# Editing a minibinder against a STAS/SEC14 domain-containing protein

The target is a STAS/SEC14 domain-containing protein from Bacillales.

Target sequence: MTLPISEVQLADMSGIEVKYYIGAAANRTYDKILLIAYAGQYGFGSSGNSDARFMSAMGVAAMEAWDPSGVILDWSELHYEWGDMLDIVLDIGSAKDVEEPFPLAVIVGPHCEEAVRTLLLGIHSTESLDKFDWVHRDRESAWRYIEAQLAAYA

Starting binder: GYGKQQQDVIDDFAAMLRSGELDPEDRESVRQASDKVFGPDTFERHPDQIYEDVRLAAAQVREEEAQ

Structure prediction before any mutation:
């Protein structure tokens, strides 16, 4: 009997491109901050579920591989219109947390900001993403936020 | 269960079904409901996903009426 298996690649789940960057927090050389840049098209509604799973898997793998003290999810080049499952990507640091929430920030761009707002607040809310201190619009502000979180936990 | 985005859409479509504003068998009615919730052009780009949400809303209405 030949096993009914086929070769697969994780990249087959999604066309979203993932790039990883890592650096040390200022004055805390053992505290690494991982920035994960996601770019491309997130499928509308349930057709984006494999995109969410891929983004989560790539994030969890990177957290395991580099063991950072904080993470930045850079969605500035993400095209995301609709889909609740993107929520799972926000949880990639949860396995590392024993006492304090794992430091995480999100960067939104012009093609995902409104959808992220409705993801977090619902479609009936008129509130701004500015209510979330962990949501940013550029890498420098997100980086400084993570540095501040790391300093506070020390 | 559904996240905040999906549940809000289902609830809005369910209200439109109860009032008669949304008729699942009338494509123009479905387009207008989609336009109210998602804004213009979403139905044209993603009609299958809108019909899925309408189907889920109809199931919710039927469940509520069975009580």
């Amino acid at each position: 009997m030949t096993l009914p298996i086929s070769e697969v690649q994780l990249a087959d789940m999604s066309g979203i491109e993932v790039k990883y960057y890592i650096g040390a927090a200022a004055n805390r050389t053992y505290d690494k901050i991982l920035l994960i840049a996601y770019a491309g098209q997130y499928g509308f509604g349930s057709s984006g579920n494999s995109d969410a799973r891929f983004m989560s898997a790539m994030g969890v793998a990177a957290m395991e591989a580099w063991d950072p003290s904080g993470v930045i999810l850079d969605w500035s080049e993400l095209h995301y219109e609709w889909g609740d499952m993107l929520d799972i990507v926000l949880d990639i640091g949860s396995a590392k947390d024993v006492e304090e929430p794992f430091p995480l920030a999100v960067i939104v761009g012009p093609h995902c900001e409104e959808a992220v707002r409705t993801l977090l607040l619902g479609i009936h809310s008129t509130e701004s993403l500015d209510k979330f201190d962990w949501v940013h619009r550029d890498r420098e502000s997100a980086w400084r936020y993570i540095e501040a979180q790391l300093a506070a936990y020390a | 269960g559904y996240g905040k985005q999906q549940q809000d859409v289902i609830d809005d479509f369910a209200a439109m079904l109860r009032s008669g504003e949304l008729d699942p068998e009338d494509r123009e009615s479905v387009r207008q409901a989609s336009d109210k919730v998602f804004g213009p052009d979403t139905f044209e780009r993603h009609p299958d996903q809108i019909y899925e949400d309408v189907r889920l809303a109809a199931a919710q209405v039927r469940e509520e009426e069975a009580q």

All structures and outcomes here are computed predictions, untested by experiment.

## The target's F44 and H124 regions

The first mutant, T42V with R45Q, leaves predicted affinity about the same, and the start remains the working design. In the binder loop before helix 3, valine rests against the target's F44 as threonine did. Uncharged glutamine gives up the salt bridge to target E81, which therefore seems dispensable.

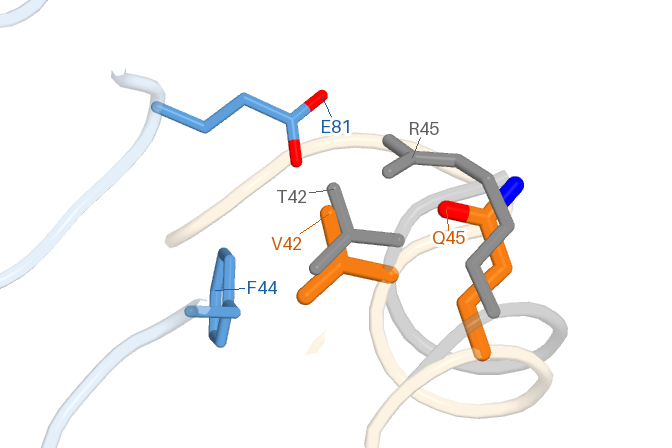
T42V and R45Q near F44 and E81, with old side chains gray, new ones orange and target residues blue. In every panel, a dashed line is a polar contact in that particular model; the description keeps to bonds found in a majority of the models.

D12N with F38Y lowers predicted affinity. On helix 1, asparagine only grazes target I123 and H124, losing the aspartate's hydrogen bond to H124. On helix 2, tyrosine keeps the contacts with target F44 and W82, although its hydroxyl may suit that aromatic patch poorly.

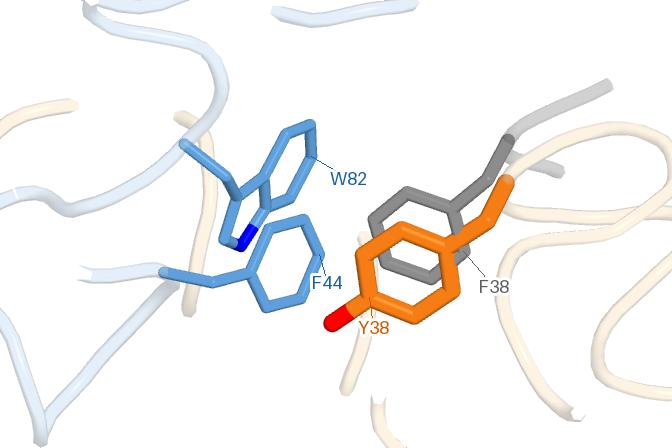
F38Y beside target F44 and W82.

Predicted affinity also falls with D8S and T42A. The binder's D8 hydrogen-bonds to the backbone of target I123 and lies against I123 and H124, whereas serine retains only nonbonded contact with I123. Alanine at 42 lets go of target F44. Both replacements may simply be too short.

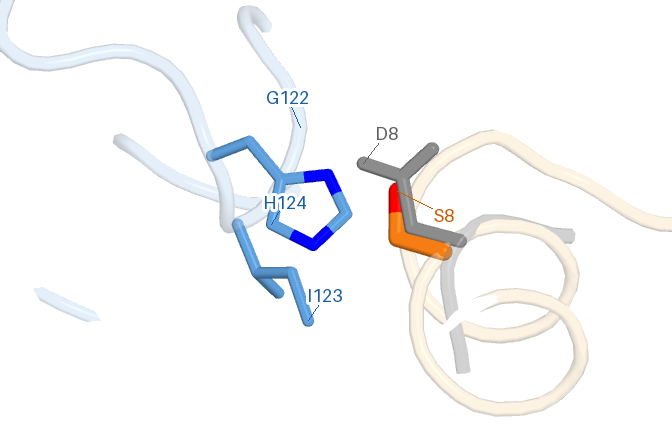
D8S beside target G122, I123 and H124.

Q6H with D12E gives lower predicted affinity. Histidine on helix 1 keeps the backbone hydrogen bond to target D84, and glutamate still bonds to target H124. Both add packing, so their contacts do not explain the decline, though the binder's Q5 loses its bond to the D84 backbone.

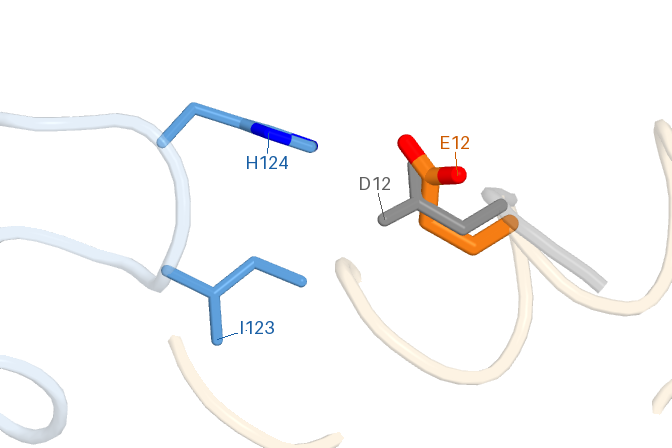
D12E beside target I123 and H124.

With D12Y and H46W, predicted affinity is far lower. The binder can no longer be placed reliably, so the new contacts are unknown. Large rings replace an aspartate bonded to target H124 and a loop histidine lying against target F44, and crowding at either site is plausible.

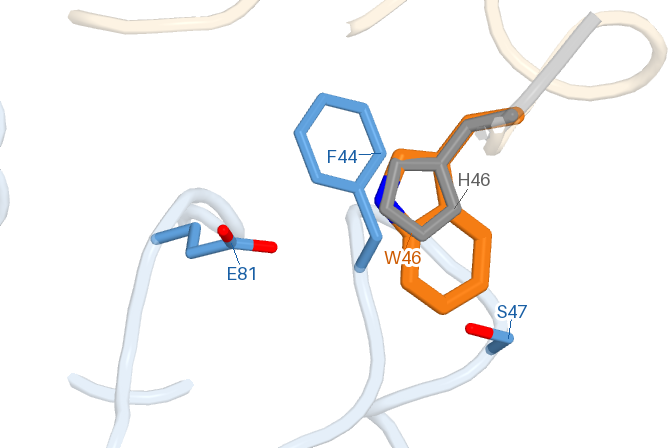
H46W near target F44, S47 and E81.

Pairing D12P with F38W lowers predicted affinity. Proline forfeits the bond to target H124 and, lacking an amide hydrogen, may disturb the middle of helix 1. Tryptophan still meets target F44 and W82, but its extra bulk finds no new partner.

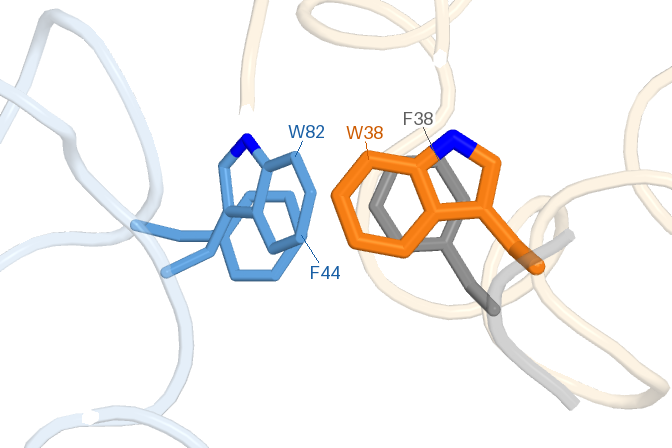
F38W beside target F44 and W82.

The mutant carrying Q6M and D8Y has much lower predicted affinity. Methionine preserves the backbone bond to target D84. Tyrosine spreads over target G122, I123 and H124 but loses the hydrogen bond to the I123 backbone, suggesting that broader contact cannot replace that polar link.

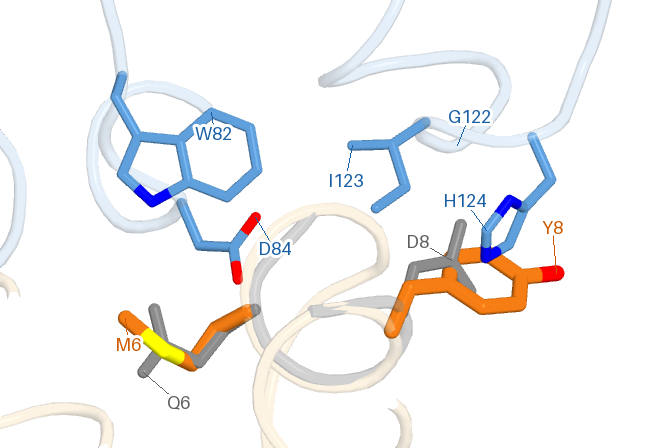
D8Y and Q6M near target W82, D84 and G122 to H124.

## The start of helix 1 and its neighbours

K4P with Q6M raises predicted affinity, and this mutant becomes the working design. Proline touches target L121 as lysine did, and its rigid ring is well suited to the start of a helix. Methionine trades the backbone bond to target D84 for packing against W82 and D84. The binder's D8 also gains a bond to the target's H124 backbone, and its E52 gains one to target S46. Neither edit is isolated, but methionine's presence here points to D8Y as the likelier liability in the previous mutant.

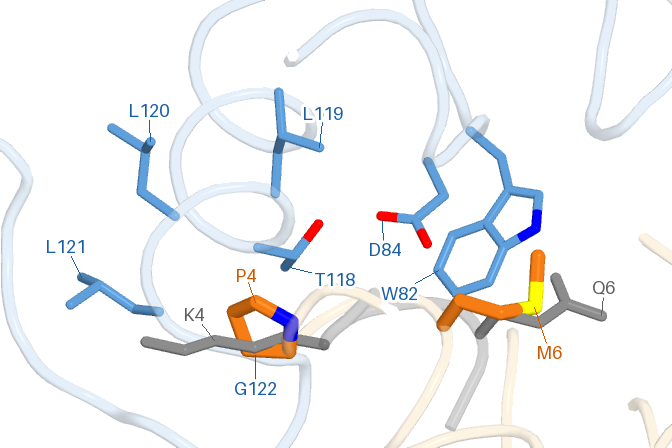
K4P and Q6M near target W82, D84 and T118 to G122.

Predicted affinity drops with P4H and F38I. Histidine leaves target L121 and only brushes nearby residues, while isoleucine holds target W82 but misses F44. The bond from binder D8 to the H124 backbone also goes. An aromatic ring at 38 may be needed to span both target rings.

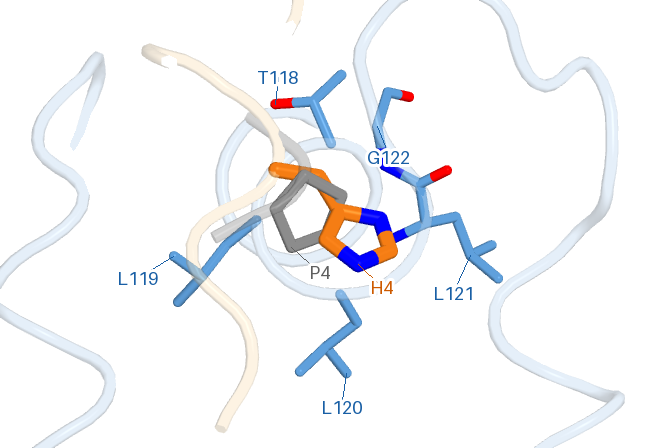
P4H beside target T118 to G122.

D8L with F38W sends predicted affinity far lower, leaving no trustworthy bound arrangement. Leucine cannot make the aspartate's hydrogen bonds to the backbone of target I123 and H124. That is a plausible cause, although tryptophan, between target F44 and W82, has already featured in a mutant that fared worse.

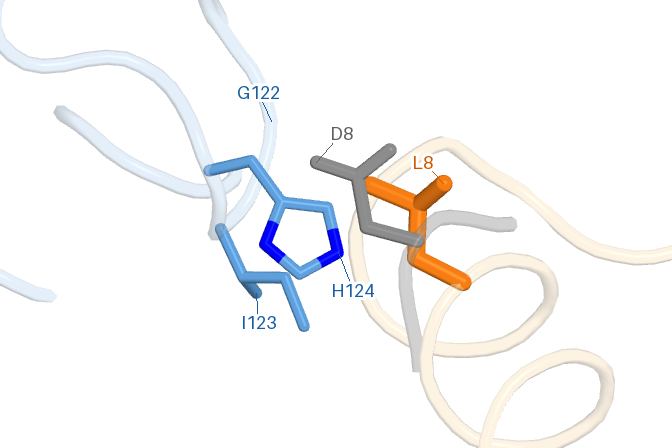
D8L near target G122, I123 and H124.

For P4F with Q49E, predicted affinity is again much lower. Phenylalanine extends from target L121 to L120 and G122, and glutamate on helix 3 keeps glutamine's bonds to target S46. The losses lie elsewhere, between binder M6, D8 and E52 and target D84, H124 and S46, respectively. The larger ring may shift helix 1, or the new charge may sit badly near E52.

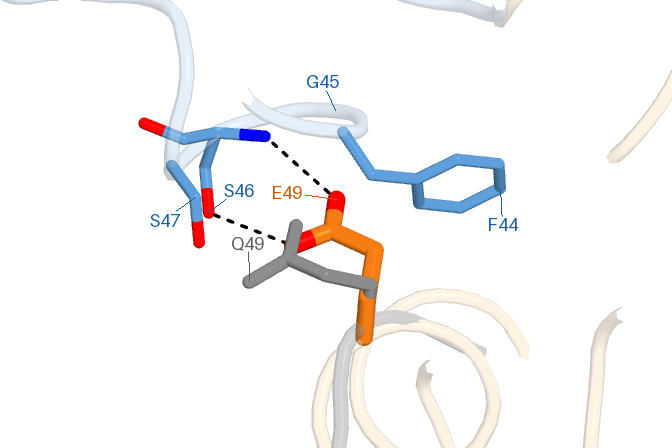
Q49E beside target F44 to S47.

G3S with A58V yields higher predicted affinity, and both edits join the working design. Just before helix 1, serine lies against target D84, where glycine made a backbone hydrogen bond. Binder Q5 gains a backbone-to-backbone bond with target T118. Serine may steady the helix start, while position 58 stays clear of the target and could contribute only indirectly.

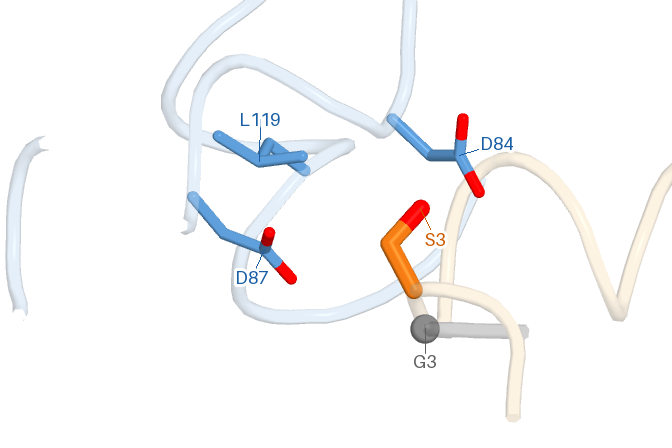
G3S near target D84, D87 and L119.

## Around the target's W82 and S46

Q5L with V9I sharply lowers predicted affinity. On helix 1, Q5 hydrogen-bonds to target Y80 and T118 and to the backbone of G83 and A115. Leucine keeps the packing against W82, T118 and L119 but none of those bonds. Isoleucine meets W82 as valine did, so the lost polar network is the more likely cause.

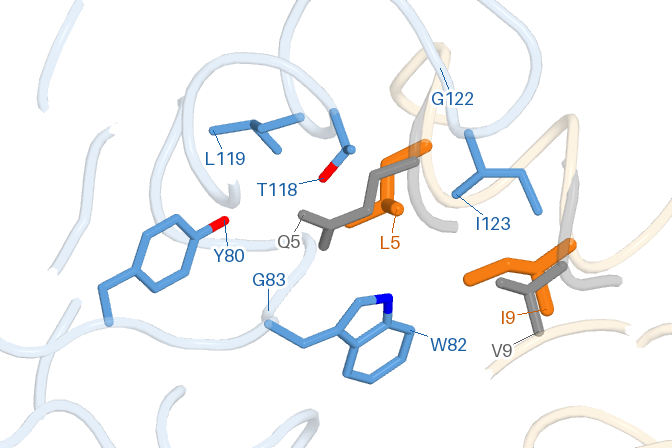
Q5L and V9I among target Y80, W82, G83, T118 and L119.

Combining V9I with D12Y also leaves predicted affinity far lower. Isoleucine touches target I123 as well as W82, and tyrosine lies against target H124 without the aspartate's hydrogen bond. Each edit has now appeared in two steep predicted declines, so neither can be cleared.

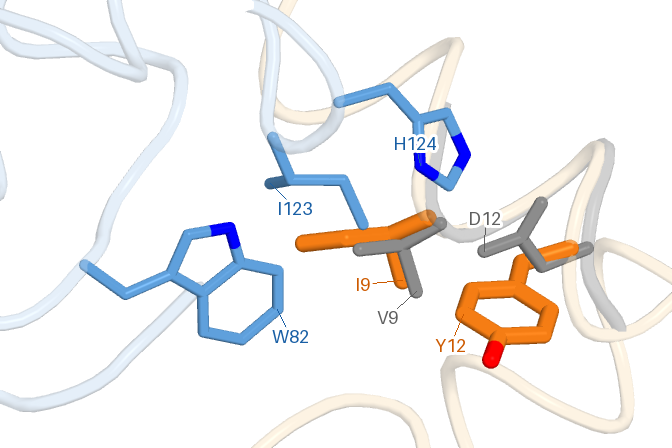
V9I and D12Y beside target W82, I123 and H124.

A large fall in predicted affinity follows P4T with Q49I. Threonine contacts target G122 in place of proline's L120 and L121, and binder Q5 and D8 lose bonds to the target backbone. Isoleucine retains target F44 but cannot reproduce glutamine's bonds to S46 and S47. Both regions appear to loosen.

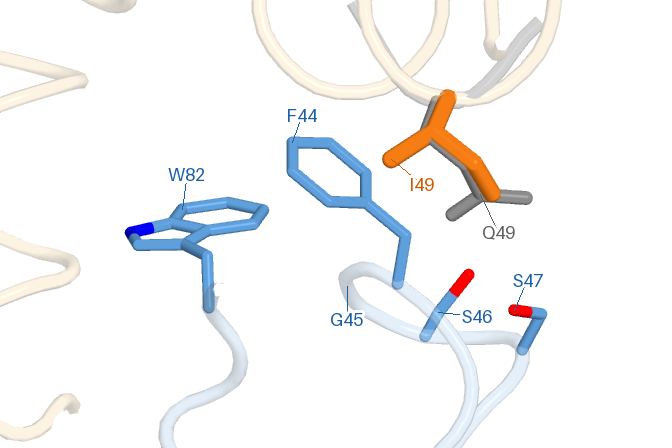
Q49I near target F44 to S47 and W82.

Y2K with D12E has lower predicted affinity. Either residue at position 2 only skims target D84. Glutamate again bonds to target H124, but binder D8 loses its bond to that residue's backbone. Since both D12E mutants decline, the extra methylene may fit less well.

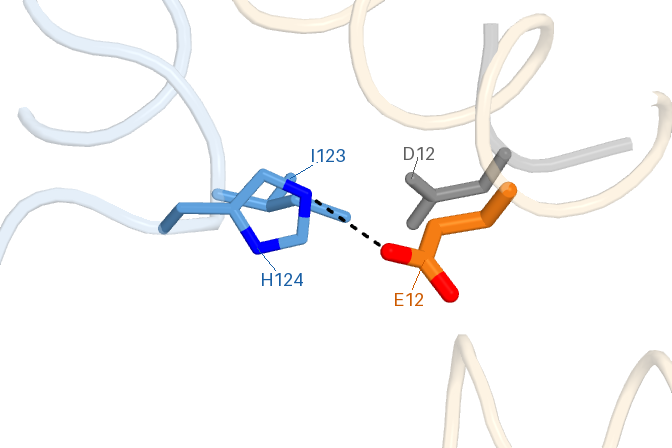
D12E next to target I123 and H124.

H46I with Q49Y leaves predicted affinity essentially unchanged, and the working design stands. Isoleucine takes over histidine's contact with target F44. Tyrosine abandons the bonds to target S46 and S47, but lies along F44, G45 and W82 and hydrogen-bonds to W82, which may compensate.

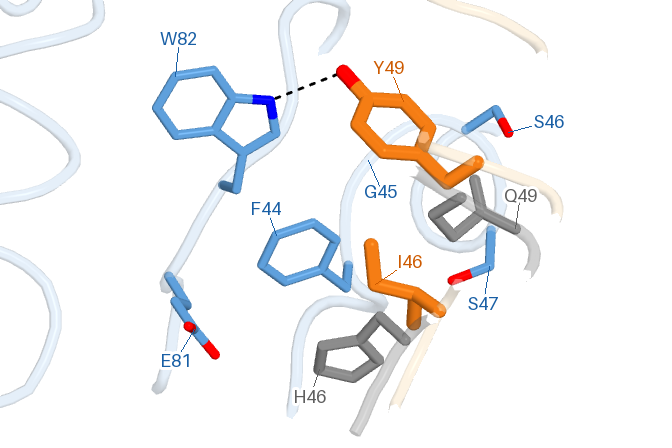
Q49Y and H46I near target F44 to S47, E81 and W82.

R27A with D53T gives higher predicted affinity and is carried forward. Position 27, on helix 2, stays away from the target. On helix 3, threonine settles against target W82, which aspartate scarcely reached, and a neutral, methyl-bearing side chain plausibly suits the indole better. Binder Q5 and M6 also add contacts with W82. An indirect contribution from R27A remains possible.

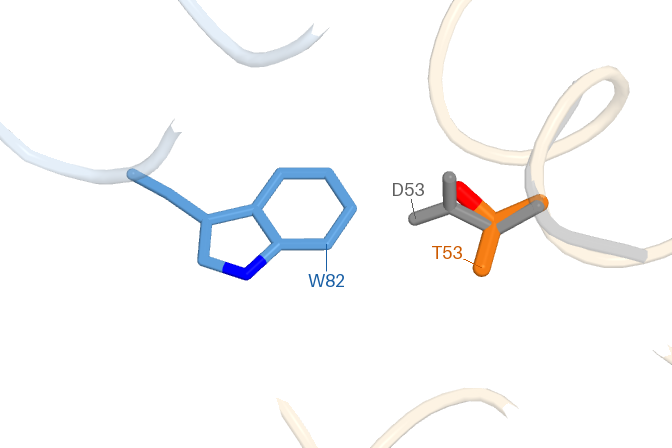
D53T beside target W82.

## The whole interface

The best design carries G3S, K4P, Q6M, R27A, D53T and A58V. Its predicted affinity is far higher than that of the start, and its interface is modelled with confidence.

Final binder: GYSPQMQDVIDDFAAMLRSGELDPEDAESVRQASDKVFGPDTFERHPDQIYETVRLAVAQVREEEAQ

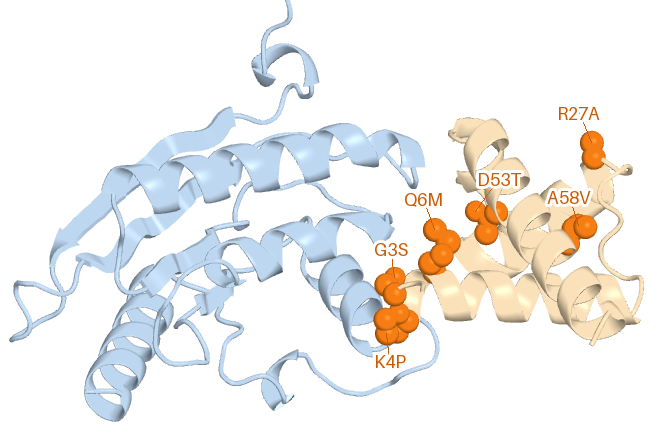
The final complex, with the target pale blue, the binder pale orange and side chains that differ from the start as orange spheres.

The predictions favor precise polar contacts from helix 1, though paired edits make each assignment an inference. Binder position 5 suits glutamine, bonding to target Y80, W82 and T118 and the backbone of G83 and A115. Positions 8 and 12 suit aspartate, for the I123–H124 backbone and for H124, respectively. At the helix start, the favored design has serine at 3, which there bonds to target D84, and proline at 4, against L120 and L121.

The target's W82 and F44 appear to want moderately sized, largely nonpolar partners. Binder M6, V9 and T53 surround W82, and F38 spans both rings. Position 49 seems to need a side chain that both packs and donates a hydrogen bond, such as glutamine toward S46 and S47 or tyrosine toward W82. Valine at 42, isoleucine at 46 and loss of the E81 salt bridge look tolerable in the pairs tested.

The predictions argue against replacing binder Q5, D8 or D12, especially with hydrophobic or aromatic residues, and against enlarging F38 or removing its ring. Substitutes for P4, tryptophan at 46, and glutamate or isoleucine at 49 are also disfavored. Against this target, added bulk is seldom predicted to repay a lost hydrogen bond.